# Fifteen design trials on an NlpC/P60 domain-containing protein

The target is an NlpC/P60 domain-containing protein from unclassified Bdellovibrionales.

Target sequence: MVFLFSFFSLSQLAVATGLEISFYCDKKDQYLYKNISCCLTRISQDKCEELIDRNLKASTLLQIDSTLNSIRNDMWPWGGYPNCFWNAISYHDQDMGNNPGPLEVQQFEYYLENDYSPIGEEKLESGDMIVFDANYLYWEMGLYMKREWSQINDEPFHAVIHLGNGFAFQKESALNEVFSIDRIDFIRTQINIWIKKLSHSKDQYTTTRFYRRNF

Starting binder: KRTKAEARAELIYRLQRNLGYTPEEAERIADAFADAPDEAEVERVMDVVLARVSEVSKSPKQPGKPHLAQPEALMLSVELYELVADLRAN

Predicted structure:
């Protein structure tokens, strides 16, 4: 079983060609407006511009622009790029420009505990945070080249900002530069695909929680 | 979808940008994957790279040094397997 994920992942990925496994949009379908990406196969150009113009403040757009310019010019002074957690917090807290780089899960949970209140899905409004938790089994390389197995239970995996009408604003991950708007149902599907690919257990699943800023 | 050349270029990019390998190290790793005679050798090379992923994720965030939060480290691990598969595809 120890080789199962690595062996089957290589075999499965080679056999399962064509399956989209990231939030990525083909470059021919990607539309950029004010440094924010929309995928034209999922969001029309007019809707993309409307969502950005109505929901993102000038200060947020300037922070995004400054962040991307620093990364693109190799002037980013800190290790790691902004991730989904950093982006979700920075939407409400403009001082996150002074805390560059990705937020770790524990840092993100600290912000949730102190600055946000849980809400029911039926109360979700524009500006509220959607948190995707995951349950999965994985391994990582430990000391002496030994695989160390971990079961993750109900831990944040992704976070987005609800923009209304089934759309969300996000930073997909620290692995790419893109800040984006996409459909929440598509984002949920992609997270489920990611968890299915990285989990060594068939019992993997995701759940969602909803938060509102206390202020 | 990706050609072998695109997979190699993306792999080298990730090795350097996300894992802090030098250009020369990234090239050698890409060659080791491409030239691996069997899946056992692919796994041996991958284990070394995944040890670096773990190091980058567990080390404290510092100026000028790569860092990944845990979800991104796991996503990168999946992406590395996909890039290697595309690099080695017939």

Every structure and every change in binding described here is computed, taken from a structure prediction model's judgment of each variant's interface, and none of it was measured. Each trial was built on the best design up to that point, called the parent.

1. The first trial made a single mutation, N18H, in helix 1 of the binder. It came out ahead of the starting design in the prediction and became the parent. N18 had only brushed the target's A174 and L175. H18 packed on Y81 and L175 and formed a hydrogen bond to the backbone of L175, while the neighboring R14 gave up its packing on L175. A likely reason for the gain is that histidine brings an aromatic ring to set against Y81 and can still hydrogen-bond, as asparagine could.

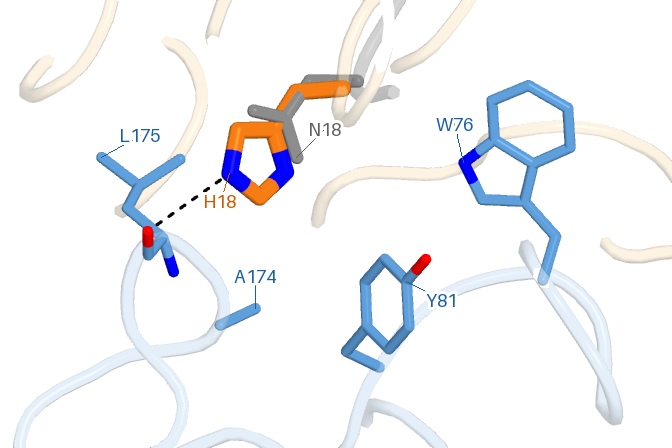
N18H on the binder, with the old side chain in gray, the new one in orange and the target's W76, Y81, A174 and L175 in blue. In every panel, a dashed line is a polar contact in that particular model; the text counts only contacts that most of the models share.

2. The second trial combined I12V in helix 1, Q62L and G64A in the loop before helix 4, and E72L in helix 4. It came out far behind the parent in the prediction, and the parent stayed. The model did not settle on a reliable placement for this variant, so there are no new contacts to compare. In the parent, I12 had no steady contact and Q62 only a slight one with G79, but G64 paired backbone to backbone with the target's W76, and E72 packed on N83, S173, A174 and L175. One plausible factor is that leucine cannot hydrogen-bond to the polar N83 and S173, though the four mutations cannot be separated.

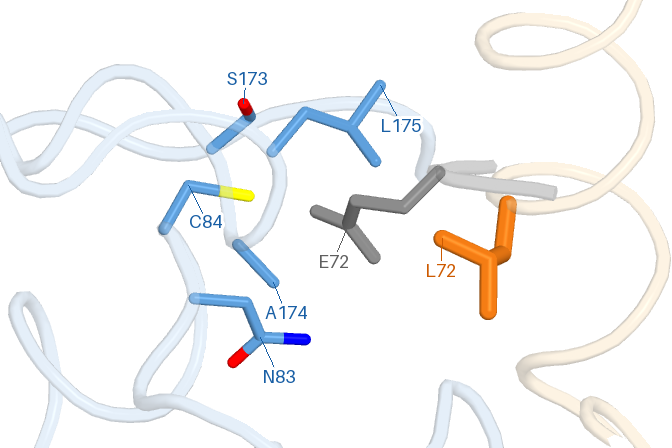
E72L, with the variant laid onto the earlier design's pose, near the target's N83, C84, S173, A174 and L175.

3. Next came I12L in helix 1, P23M in helix 2, H67F in the loop and V78F in helix 4. Together they fell behind the parent in the prediction, and were dropped. Positions 12 and 23 had no steady target contact before or after. F78 packed on the same three target residues as V78 had: W194, K197 and L198. H67 had both packed on E104 and hydrogen-bonded to it; F67 packed on P102 and E104 without the hydrogen bond. Elsewhere, K58 lost its salt bridge with E148 and E82 lost its own with K197, while E72 gained a hydrogen bond to the backbone of A174. The loss of polar and charged pairings may explain the result, since phenylalanine cannot replace histidine's hydrogen bond to an acidic residue.

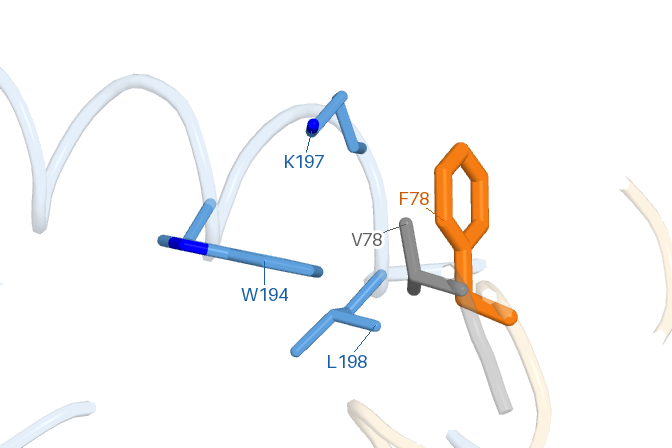
V78F beside the target's W194, K197 and L198.

4. The fourth trial changed R14K in helix 1, P63A in the loop, and E72S and M75I in helix 4. The prediction put it far behind, so the parent was unchanged. Again no dependable pose emerged. What was at stake can be read from the parent: R14 hydrogen-bonded to the backbone of L175, P63 lightly touched the stretch from W76 to G79, E72 packed on N83, S173, A174 and L175, and M75 packed on F157 and W194. Serine is much shorter than glutamate and may not have filled the space at position 72, but the contacts cannot say which mutation did the damage.

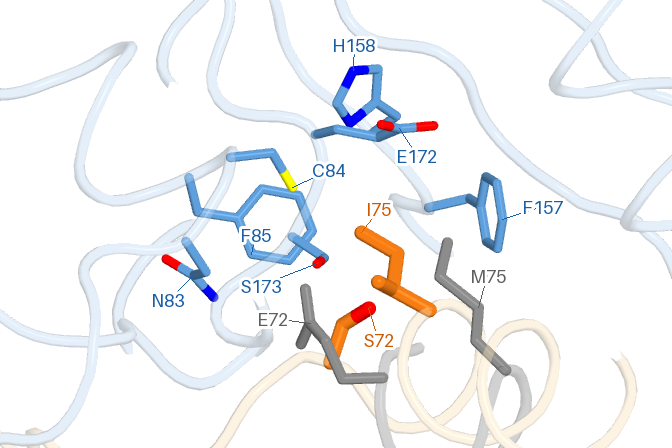
M75I and E72S near the target's N83, C84, F85, F157, H158, E172 and S173.

5. R14I, Q62E, E72A and M75E were tried together, touching helix 1, the loop and helix 4. This variant also came out far behind in the prediction and was set aside, but here the model did give a pose. I14 no longer had the hydrogen bond to L175's backbone, and E62 had no steady contact. E75 hydrogen-bonded to S173 and packed on L175 and W194, but no longer on F157. A72 merely grazed A174 and L175, having lost N83 and S173; alanine is probably too short to hold that site. K58 also lost its packing on E140 and its salt bridge with E148, and Q70 its hydrogen bond to Y136.

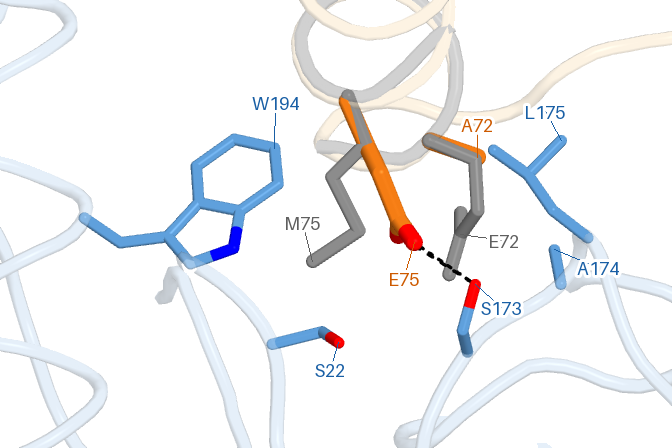
M75E and E72A, with the old binder laid onto the new pose, near the target's S22, S173, A174, L175 and W194.

6. The sixth trial joined R2L near the start of the chain, K61R in the loop, and Q70L and E72D in helix 4. It came out ahead in the prediction, and all four mutations were carried into the new parent. Position 2 touched nothing steadily in either version. R61 widened K61's reach, hydrogen-bonding to the backbone of W78, G79, P100 and P102. L70 kept the packing on Y138 but gave up hydrogen bonds to Y136 and Y138. D72 hydrogen-bonded to N83, S173 and the backbone of A174, where E72 had only packed. R14 lost its hydrogen bond to L175. The acidic, compact aspartate seems well matched to polar N83 and S173, but the gain belongs to the set and cannot be credited to one member.

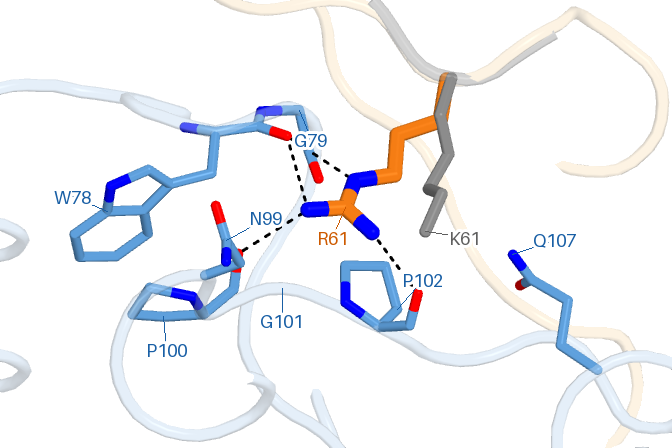
K61R in the loop, near the target's W78, G79, N99, P100, G101, P102 and Q107.

7. The seventh trial made R61G in the loop and D72A, V78D and E79D in helix 4. It landed far behind the new parent in the prediction and was discarded, with no trustworthy pose. In the parent, R61 held the backbone of W78, G79, P100 and P102; D72 hydrogen-bonded to N83 and S173; V78 packed on W194, K197 and L198; and E79 packed on F23 and W194. A charged aspartate in place of V78 probably suits the nonpolar faces of W194 and L198 poorly, though D72A also removed a hydrogen-bonding side chain.

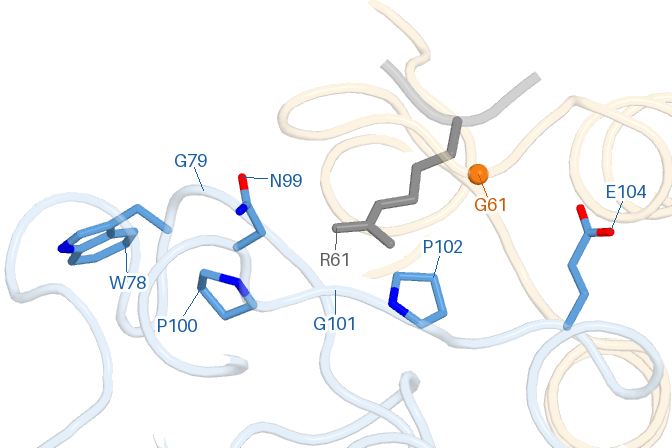
R61G near the target's W78, G79, N99, P100, G101, P102 and E104.

8. R61F in the loop was combined with L74N, M75K and E79I in helix 4. The variant came out behind in the prediction, leaving the parent in place. F61 still packed on G79, G101 and P102 but made no hydrogen bonds. N74 gained a hydrogen bond to Y136 and kept Y138, yet lost L198. K75 formed a salt bridge with E172 while losing F23 and S173, and I79 kept W194 but not F23. Farther off, D47 lost its packing on M141. Replacing greasy L74 with a polar side chain may have weakened the packing there, but the trial does not isolate it.

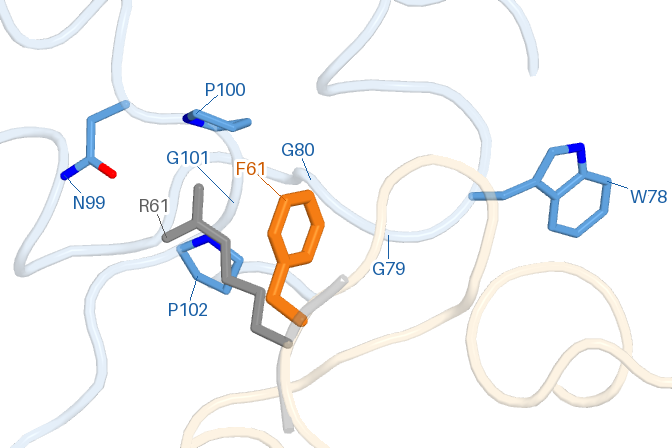
R61F near the target's W78, G79, G80, N99, P100, G101 and P102.

9. M75R was tested alone in helix 4. It came out level with the parent in the prediction, so the parent was kept. M75 had packed on F23, F157, S173 and W194; R75 held on to F157 and W194 only. Y13 also lost its packing on L19, and K58 its packing on E140. Arginine is long enough to keep covering the two aromatic residues, which may be why so little changed.

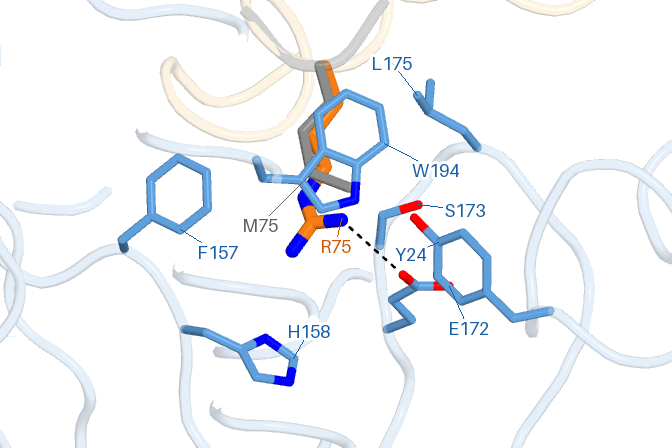
M75R near the target's Y24, F157, H158, E172, S173, L175 and W194.

10. The tenth trial altered one loop at four places: K65M, P66G, H67N and A69K. It came out far behind in the prediction and went no further, and the binder's pose shifted. M65 packed on W78 but lost the backbone pairing with G80. G66 no longer packed on W76, N67 lost both packing and hydrogen bond with E104, and K69 gained a salt bridge with that same residue. R17, in helix 1, lost its backbone hydrogen bond to W76 and its salt bridge with E177. The new charge pair evidently did not make up for the rest; glycine, with no side chain, could not replace proline against W76.

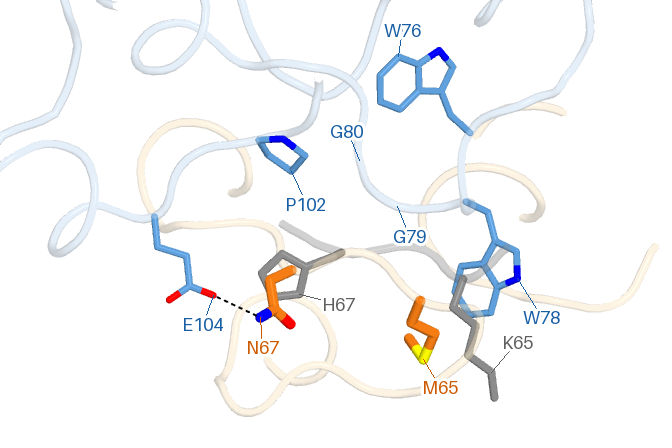
H67N and K65M near the target's W76, W78, G79, G80, P102 and E104.

11. P63N, a lone loop mutation, followed. It finished about even with the parent in the prediction, and the parent stood. Proline and asparagine both packed on W78. Y13 lost L19, and R61 lost its hydrogen bond to the backbone of P100. The preserved contact with W78 is the simplest explanation for the lack of change.

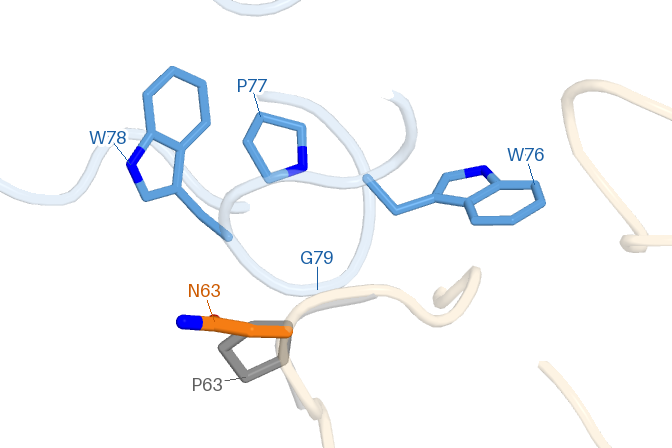
P63N near the target's W76, P77, W78 and G79.

12. L70M, in helix 4, was also made alone. The prediction showed no real difference, and L70 was retained. Leucine had packed on Y138; methionine did the same and added I152, while K58 lost its packing on E140. Both side chains are nonpolar and similar in size, so a near tie is unsurprising.

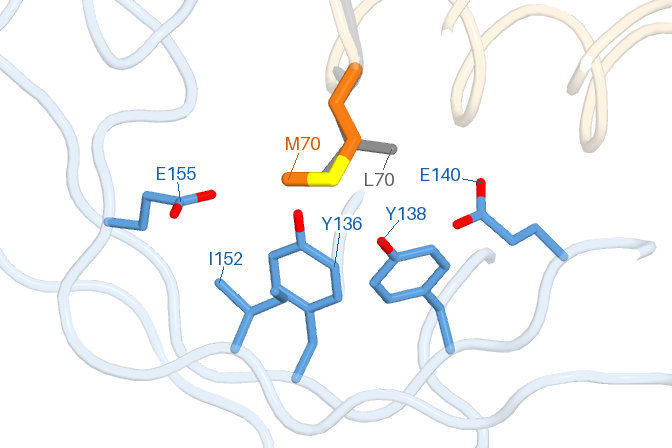
L70M near the target's Y136, Y138, E140, I152 and E155.

13. The thirteenth trial was R61A in the loop. Despite the size of the cut, it came out roughly level with the parent in the prediction, which remained in place. The hydrogen bonds to the backbone of W78, G79, P100 and P102 vanished, along with the packing on G79, G101 and P102, leaving A61 just grazing W78 and G79. Y13 lost L19 as well. This suggests that R61's many contacts add little to the predicted binding.

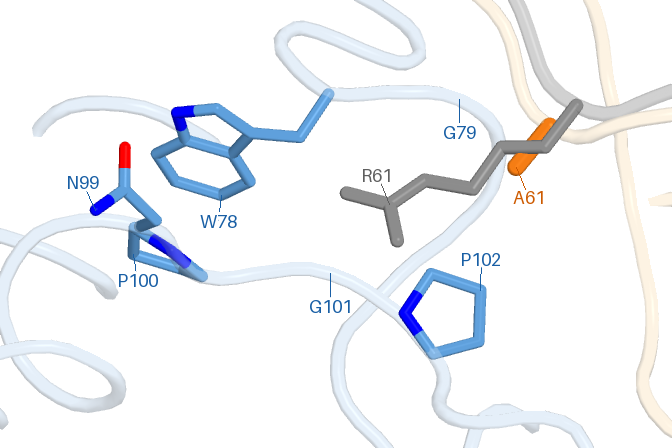
R61A near the target's W78, G79, N99, P100, G101 and P102.

14. K58L in helix 3, P63L and A69P in the loop, and L74Q in helix 4 were made together. The result was behind the parent in the prediction, and the pose moved. L58 scarcely met E140, where K58 had formed a salt bridge. L63 packed on P77 instead of W78, and P69 added P102 and L103 to E104. Q74 kept its packing on Y136, Y138 and L198 and gained a hydrogen bond to Y136. R17 again lost its links to W76 and E177. Uncharged leucine cannot pair with acidic E140, which may have contributed.

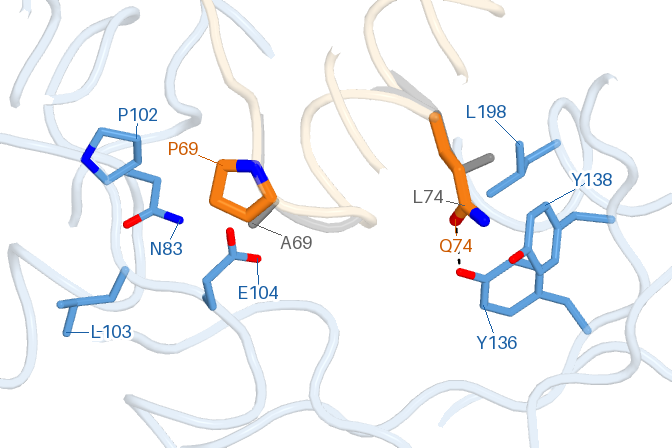
L74Q and A69P near the target's N83, P102, L103, E104, Y136, Y138 and L198.

15. The last trial combined G20P and A69M, both in loops, with V78A and E79D in helix 4. It came out behind in the prediction, and the parent was kept. P20 met W76 as faintly as G20 had, and M69 added L103 to E104. A78 had no steady contact in place of W194, K197 and L198, and D79 lost both F23 and W194. P71 also lost F85 and V105. The shorter side chains at 78 and 79 probably could not reach their former partners.

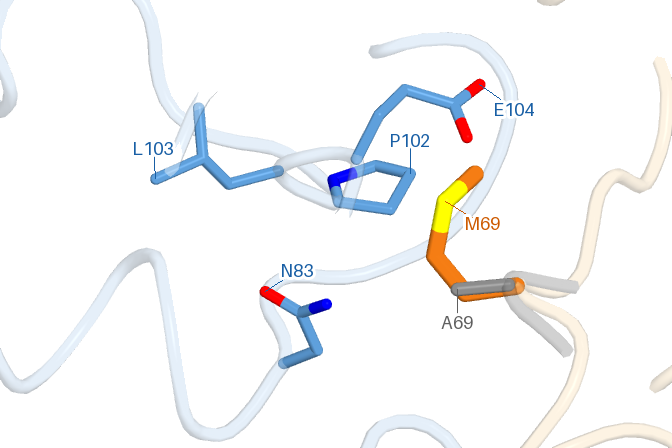
A69M near the target's N83, P102, L103 and E104.

The best design of the run was therefore the variant from trial 6, carrying N18H, R2L, K61R, Q70L and E72D. It is predicted to be far ahead of the starting design, with a confidently modelled interface.

Final binder: KLTKAEARAELIYRLQRHLGYTPEEAERIADAFADAPDEAEVERVMDVVLARVSEVSKSPRQPGKPHLALPDALMLSVELYELVADLRAN

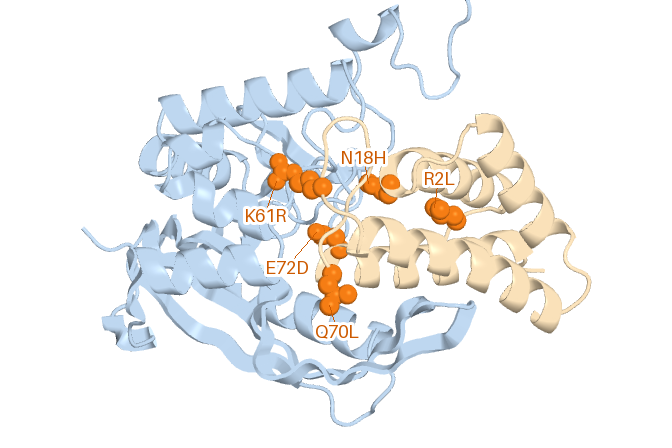
The whole final complex, with the target in pale blue, the binder in pale orange and the side chains that differ from the start as orange spheres.

What the predictions favor on this target is a helix 4 that is mostly nonpolar, with polar groups at chosen points. Position 72 favors a short acidic side chain facing N83 and S173: aspartate arrived in a winning set, while leucine, serine and alanine appeared only in sets that fell far behind. Position 78 favors valine against W194 and L198, and position 74 favors leucine against Y136, Y138 and L198, though their replacements were never tested alone. Position 70 accepts leucine or methionine on Y138. Position 75 needs length to cover F157 and W194, and tolerates arginine as well as methionine.

In helix 1, histidine at 18 is the clearest single gain, meeting Y81 and L175. R17 is worth protecting, since its links to W76 and E177 were lost in both trials where the pose shifted. K58 suits acidic E140. In the loop, H67 suits E104, and G64, K65 and P66 are best left alone around W76 and G80, although the evidence there comes from combined mutations. Positions 61 and 63 are more forgiving: R61A and P63N each changed little.

The things to avoid are a charge at 78, side chains too short to reach at 72, 78 and 79, and several simultaneous changes in the loop. A longer list of contacts is also no guarantee, as R61 showed.